Changes to a minibinder against FliS

The target is the flagellar secretion chaperone FliS from Carboxydothermus.

Target sequence: MNNPYAQYQMQNIATAPPEKLLIMLYDGAIKFLKQGLKALDDKKYDDFSYYISRTQDIISELMVTLDMDYEISKNLYQLYDYFMYRLIHGSVKKDRQSIEEVQKHLEELREAWVQAAAVKEKSIKDEG

Starting binder sequence: QKKKKASEAFNQFIKAAFGGLKLEKKALKERYKEVRARRRELKRQIRGWADDDDDDEEAEEEYLENNGGLKLLEEFLERFREAIEAQ

This is the structural model for those sequences.
Amino acid sequence: MNNPYAQYQMQNIATAPPEKLLIMLYDGAIKFLKQGLKALDDKKYDDFSYYISRTQDIISELMVTLDMDYEISKNLYQLYDYFMYRLIHGSVKKDRQSIEEVQKHLEELREAWVQAAAVKEKSIKDEG
Amino acid sequence: QKKKKASEAFNQFIKAAFGGLKLEKKALKERYKEVRARRRELKRQIRGWADDDDDDEEAEEEYLENNGGLKLLEEFLERFREAIEAQ
Repeated sequence: MNNPYAQYQMQNIATAPPEKLLIMLYDGAIKFLKQGLKALDDKKYDDFSYYISRTQDIISELMVTLDMDYEISKNLYQLYDYFMYRLIHGSVKKDRQSIEEVQKHLEELREAWVQAAAVKEKSIKDEG
Repeated sequence: QKKKKASEAFNQFIKAAFGGLKLEKKALKERYKEVRARRRELKRQIRGWADDDDDDEEAEEEYLENNGGLKLLEEFLERFREAIEAQ
């Protein structure tokens, strides 16, 4: 019950291409991190905690959606667990650098997914 | 043939990253439960239960030794690029 609207959202977007859904989650997390960093700079600590908590919610969704039958998912789980640790640490200690690290890593992951999706798109066109 | 192999590799990574959504409702609820429990445990470890800034630093060092974030990211991206580019 703690996350019923997230389950509802995932059901509603389950008809979209999975790579688009994944990239949307990454974009949401990055947006919350940027808002959190601005709130931290402005010393608006309630807003900071809120945005970092929302980022943690998205990381939780990414962890839940892993298919652990794949070996690479173990790498992703460890990485998302690390992100969760750094986000909680950054929130509790008000440590800007912990939050920035997660943002940079998420941006690198996002770029990898986007580039791979572009390769898939070209493959489909050549086949048509 | 290269483009088809890259597309198949990408689909496998997507299935790995997102395929848990196809779990039965009961199994999916268990996954949510596990992840919430892990998040709570991390909060407990970081908040230093009770009282010790020194304990916080040791817990963080031990966690980073076992789960170095940059190392994990680089390992994932290397495997990811190799699979996609091995066309």

All structures and binding outcomes here are computer predictions, not measurements.

1. Problem: How does the starting binder fare with F13M/E60K/R79K? Solution: It ranks about the same, so the starting design stays. Binder M13 keeps the phenylalanine's contacts with target I72 and W113. K60 gives up a hydrogen bond to target H89 and sits near the like charge of target K93, while K79 loses a hydrogen bond to target N75. Neither bond appears essential.

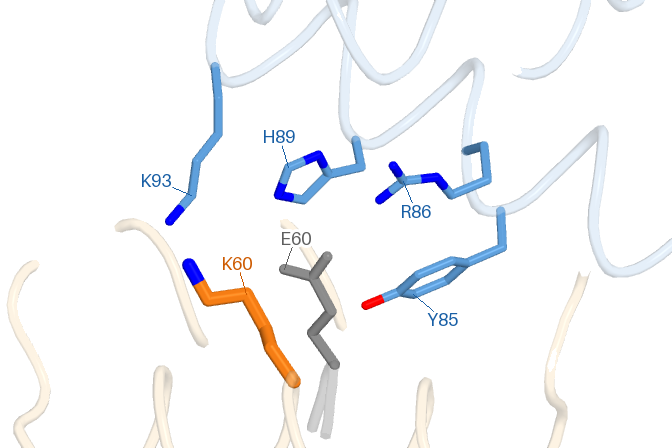
E60K is shown near target H89 and K93, with the old side chain gray, the new one orange and target residues blue. In every panel, a dashed line is a polar contact in that particular model; the text follows the consensus of the predictions, so the two can differ.

2. Problem: What follows from L70E/F80M, both in the binder's fourth helix? Solution: The variant ranks higher and becomes the best design so far. Flexible M80 still lies against target A112 and W113, though no longer A116. E70, like the leucine before it, only grazes target H105. These contacts do not readily explain the gain.

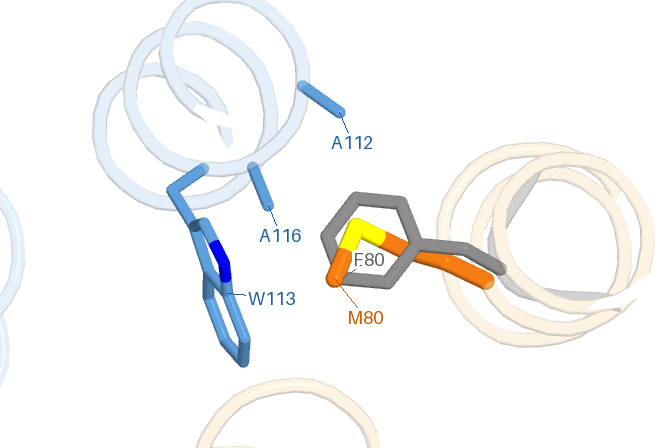
F80M is shown with target A112, W113 and A116.

3. Problem: What does K71E/L73F/R81K do in the same helix? Solution: The calculation favors it, and all three changes carry forward. Binder F73 meets the same target residues as leucine did, L79, H105, E108 and L109, and its larger ring may fill that site better. Positions 71 and 81 make no lasting target contact. Elsewhere, binder Y63 gains hydrogen bonds to the backbone of target D81 and Y82.

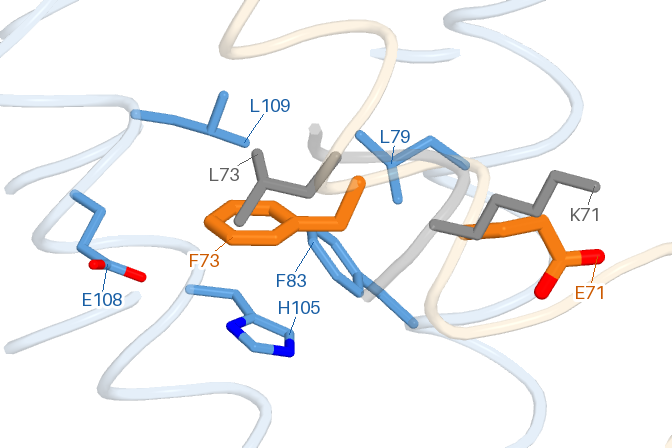
L73F and K71E are shown with target L79, H105, E108 and L109.

4. Problem: How does R38M/L42E/L77H compare with the best design so far? Solution: It ranks far lower and is dropped. The variant has no reliable predicted placement, so only the old contacts offer clues. In the second helix, binder R38 formed a salt bridge with target D81, and L42 rested against target M84, Y85 and I88. Removing that charge pair and putting a carboxylate on a hydrophobic patch are both plausible costs.

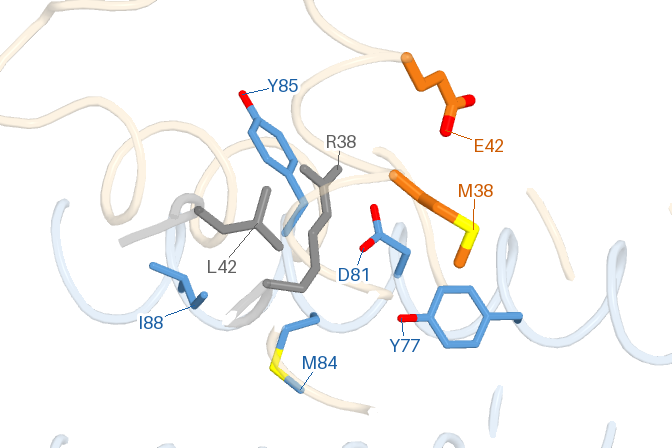
L42E and R38M are overlaid on the earlier design's pose beside target D81, M84, Y85 and I88.

5. Problem: What is the effect of F10M/R39W? Solution: The variant is predicted to bind much worse and is set aside. Binder R39 paired with target D57 and hydrogen-bonded to Q56 and the S53 backbone. Tryptophan covers this area without those polar links. In the first helix, M10 keeps target A116 but loses K120, so either change could contribute.

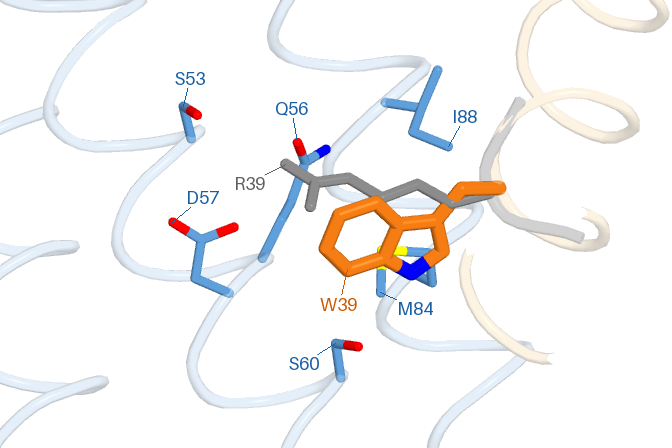
R39W is shown with target S53, Q56, D57, S60 and M84.

6. Problem: Where does R31M/G68K/I84W rank? Solution: It ranks far lower and is not kept. Binder M31 trades hydrogen bonds to the backbone of target M63 and L66 for contact with M68 and Y77. W84 reaches target V119 as well as A116, while K68 finds no stable partner. Replacing a loop glycine might strain the binder, but the contacts single out no cause.

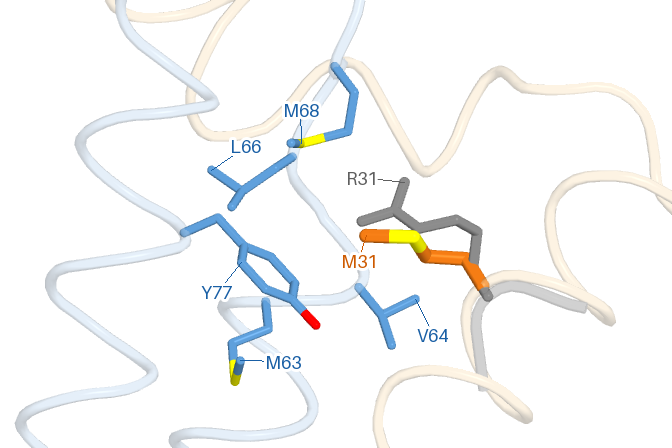
R31M is shown with target M63, V64, L66, M68 and Y77.

7. Problem: What happens with R31Q/F76L/Q87A? Solution: Predicted binding is essentially unchanged, and the best design so far stands. Binder Q31 stays against target V64 without arginine's backbone hydrogen bonds, suggesting that they are dispensable. L76 keeps target I72, L76 and L79 while exchanging L109 for N75. At the binder's end, A87 only brushes target V119, which binder F10 now contacts.

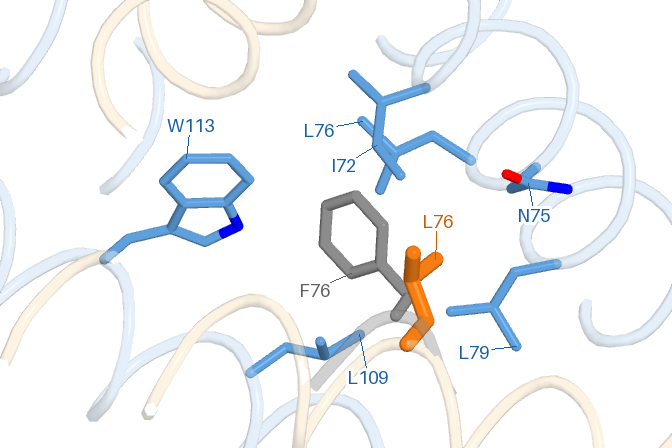
F76L is shown with target I72, N75, L76, L79 and L109.

8. Problem: How does the calculation treat A16R/F73Y? Solution: It disfavors the pair, which is discarded. Binder R16 gains a salt bridge with target D67 but loses the hydrogen bonds that alanine's backbone made to D67 and S73. Y73 keeps the ring's contacts and adds a hydrogen bond to target E108. The new polar links may not repay the lost ones, and binder F18 also loses target L21 and L25.

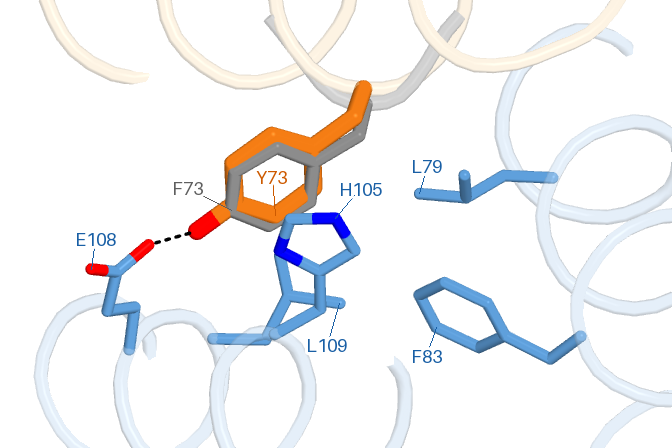
F73Y is shown with target L79, H105, E108 and L109.

9. Problem: What comes of Q12W/F13W/L77R? Solution: The result is a much poorer predicted binder and is dropped. Binder W12 adds target I72 to its Y70 contact, W13 retains target I72 and W113, and R77 forms a salt bridge with target E108. The contacts do not account for the decline, though adjacent tryptophans may be hard to accommodate.

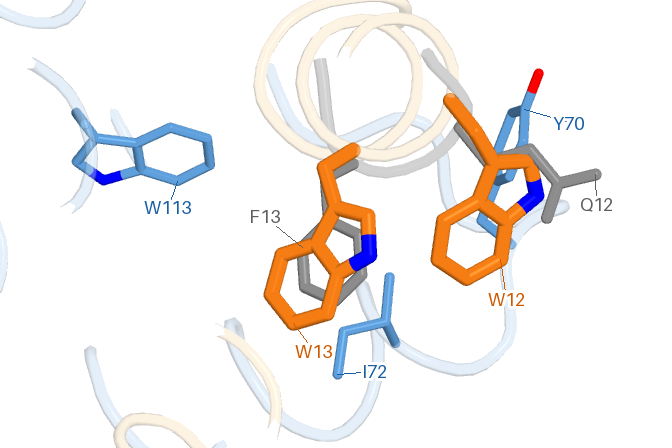
F13W and Q12W are shown with target Y70, I72 and W113.

10. Problem: How does R47H/Y63F/F73I fare? Solution: It is strongly disfavored by the calculation and is not retained. Lacking the hydroxyl, binder F63 in the third helix keeps target Y85 but loses its hydrogen bonds to D81 and Y82. I73 gains target F83 but gives up E108 and L109, while H47 still meets target V92. The losses at positions 63 and 73 are both reasonable suspects.

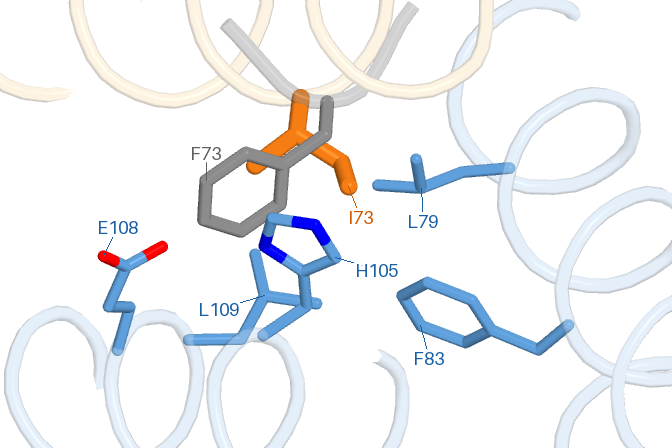
F73I is shown with target L79, F83, H105, E108 and L109.

11. Problem: What is predicted for Y32I/Y63F? Solution: This variant is expected to bind far worse, so both tyrosines stay. Binder I32 still touches target V64 but loses the hydrogen bond and packing with E61. F63 again lacks the bonds to target D81 and Y82. Tyrosine may suit both sites because it offers a ring for packing and a hydroxyl for a nearby carboxylate.

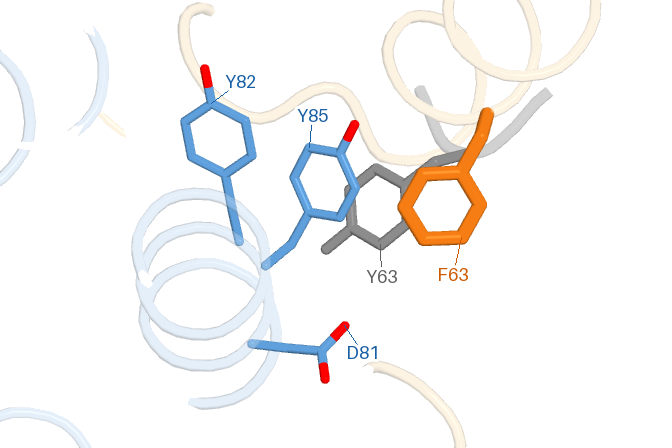
Y63F is shown with target D81, Y82 and Y85.

12. Problem: Where does K3Y/L21A/M80G place? Solution: It ranks far below the best design so far and is dropped. Binder Y3 settles against target S123, but A21 loses target I13, keeping only T65, and G80 leaves target A112 and W113 behind. Lost hydrophobic contact probably matters, and glycine may also destabilize the fourth helix.

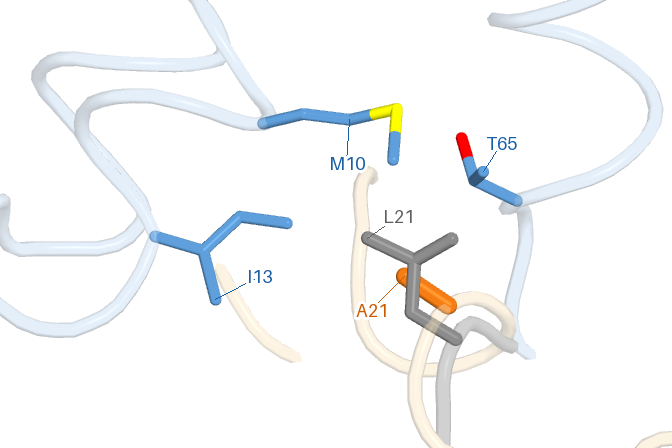
L21A is shown with target M10, I13 and T65.

13. Problem: What does G69P/E70L do where a loop enters the binder's fourth helix? Solution: Predicted binding is much worse, and neither change is kept. In the best design so far, binder E70 hydrogen-bonds to target H105, whereas leucine makes no lasting contact. P69 leans on target Y82, but its rigid ring may distort the loop. Nearby, binder L72 loses target L79.

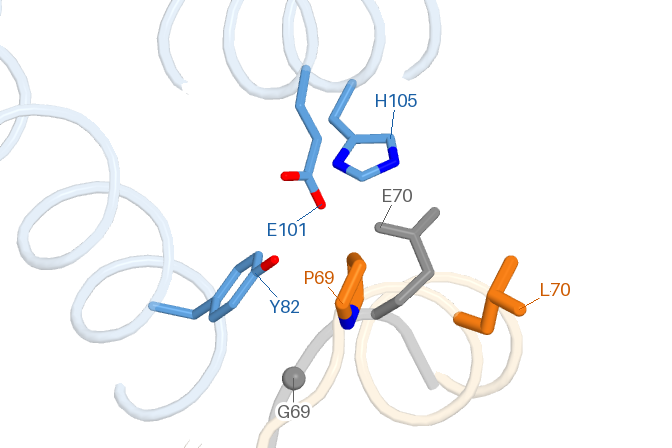
E70L and G69P are shown with target Y82, E101 and H105.

14. Problem: How does I14M/A17K/L72I compare? Solution: It ranks lower and is set aside. Binder M14 shifts from target P18, E19 and W113 to A116 and K120. K17 touches target L22 and W113 but lacks alanine's backbone hydrogen bond to T65, and neighboring binder A16 loses target Y70 and S73. I72 preserves contact with target Q78 and L79. A long, charged residue at 17 may unsettle this close-fitting stretch.

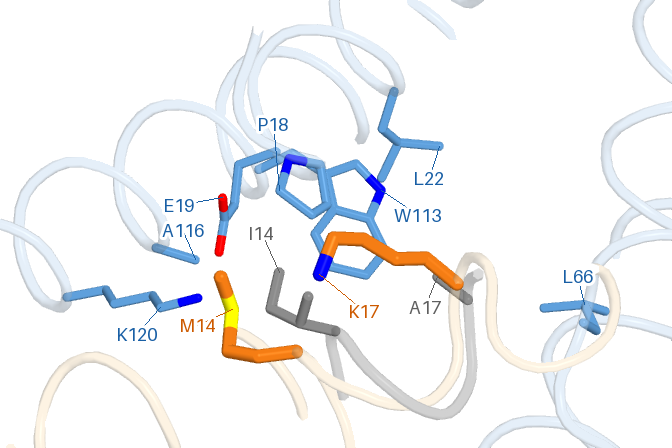
A17K and I14M are shown with target P18, E19, L22, W113, A116 and K120.

15. Problem: What is the outcome of F18T/R31Q/I46V? Solution: The variant is a better predicted binder and becomes the best design so far. Binder T18 keeps target P18 and L22 while releasing L21, L25 and T65. Q31 retains only target V64, and V46 preserves isoleucine's contacts with target Y85, I88, H89 and V92. Binder I14 moves from target W113 toward A116 and K120. The contacts give no clear reason for the gain.

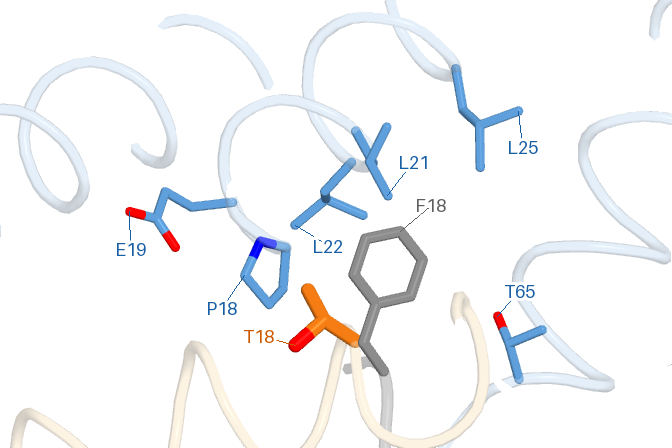
F18T is shown with target P18, L21, L22, L25 and T65.

16. Problem: What results from Q12A/K15D/Y63W? Solution: It is predicted to bind worse and is not carried forward. Binder positions 12 and 15 both stay against target Y70. W63 contacts target Y82 and Y85 but lacks tyrosine's hydrogen bonds to D81 and Y82. That loss is a likely cost, although the charge reversal at 15 could also contribute.

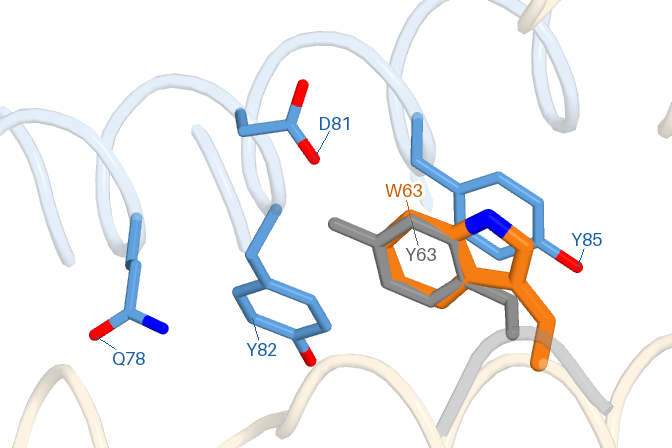
Y63W is shown with target Q78, D81, Y82 and Y85.

17. Problem: How does S7R/Q12A/L21I fare in the binder's first helix? Solution: It ranks higher, and all three changes are kept. Binder R7 hydrogen-bonds to target S123, where serine had no stable partner. I21 adds target P18 and L25 to L21, L22 and T65, covering the patch that binder F18 once occupied. A12 still meets target Y70. Both the added reach and the broader packing may help.

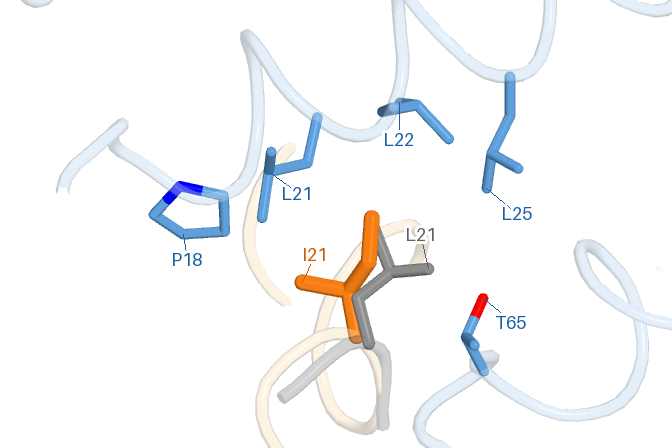
L21I is shown with target P18, L21, L22, L25 and T65.

18. Problem: What happens with F13L/Y32R/Y63W? Solution: The calculation strongly disfavors it, and it is dropped. Binder L13 touches target W113 instead of I72. R32 replaces tyrosine's hydrogen bond and packing at target E61 with a salt bridge, and W63 loses the hydrogen bonds to target D81. Every trial replacing Y63 ranks lower, which suggests that its hydroxyl matters, although none changes it alone.

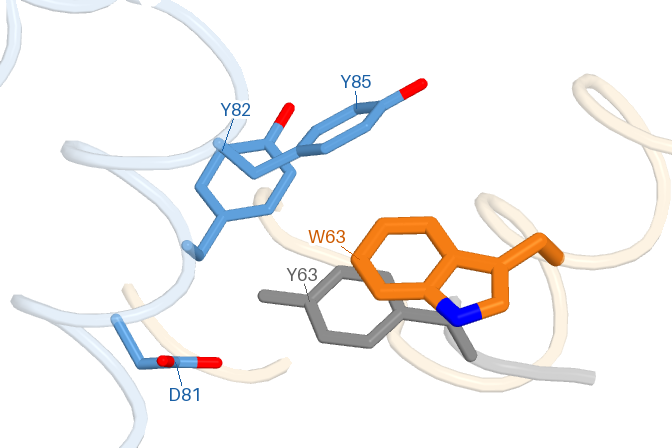
Y63W is shown with target D81, Y82 and Y85.

The best design overall comes from trial 17 and carries S7R/Q12A/F18T/L21I/R31Q/I46V/L70E/K71E/L73F/F80M/R81K. It ranks far higher than the start, and its interface is predicted with confidence.

Final binder sequence: QKKKKAREAFNAFIKAATGGIKLEKKALKEQYKEVRARRRELKRQVRGWADDDDDDEEAEEEYLENNGGEELFEEFLERMKEAIEAQ

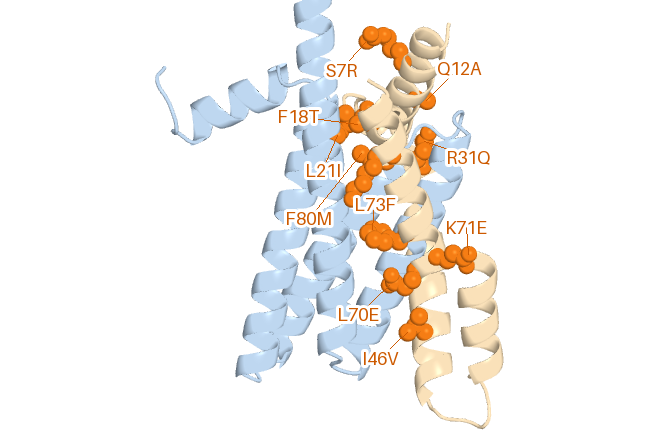
The final complex is shown with the target pale blue, the binder pale orange and side chains that differ from the start as orange spheres.

Because every trial combines changes, what FliS wants at each position remains an inference. Along the binder's first helix, the predictions favor small residues at A16 and A17, with the backbones of A16, G19 and G20 bonding to target D67, S73 and T65. They also favor compact T18 alongside hydrophobic I21 on the patch around target P18 and L22, with F10 against target A116 and R7 reaching target S123.

In the second and third helices, the favored designs combine polar links with hydrophobic packing. Binder R38 and R39 pair with target D81 and D57, and Y32 and Y63 offer hydroxyls to target E61 and D81. Binder L42 and V46 cover target Y85 and I88, while position 31 tolerates glutamine. In the fourth helix, the predictions favor E70 beside target H105, phenylalanine at 73 against target L79 and L109, and hydrophobic side chains at 76 and 80, near target L76 and W113 respectively.

The predictions disfavor combinations that replace binder R38, R39, Y32 or Y63, put charge at 16, 17 or 42, trim back 21 and 80, or replace the loop glycines at 68 and 69. Every variant that introduces tryptophan ranks lower, and a new salt bridge is no guarantee of better predicted binding.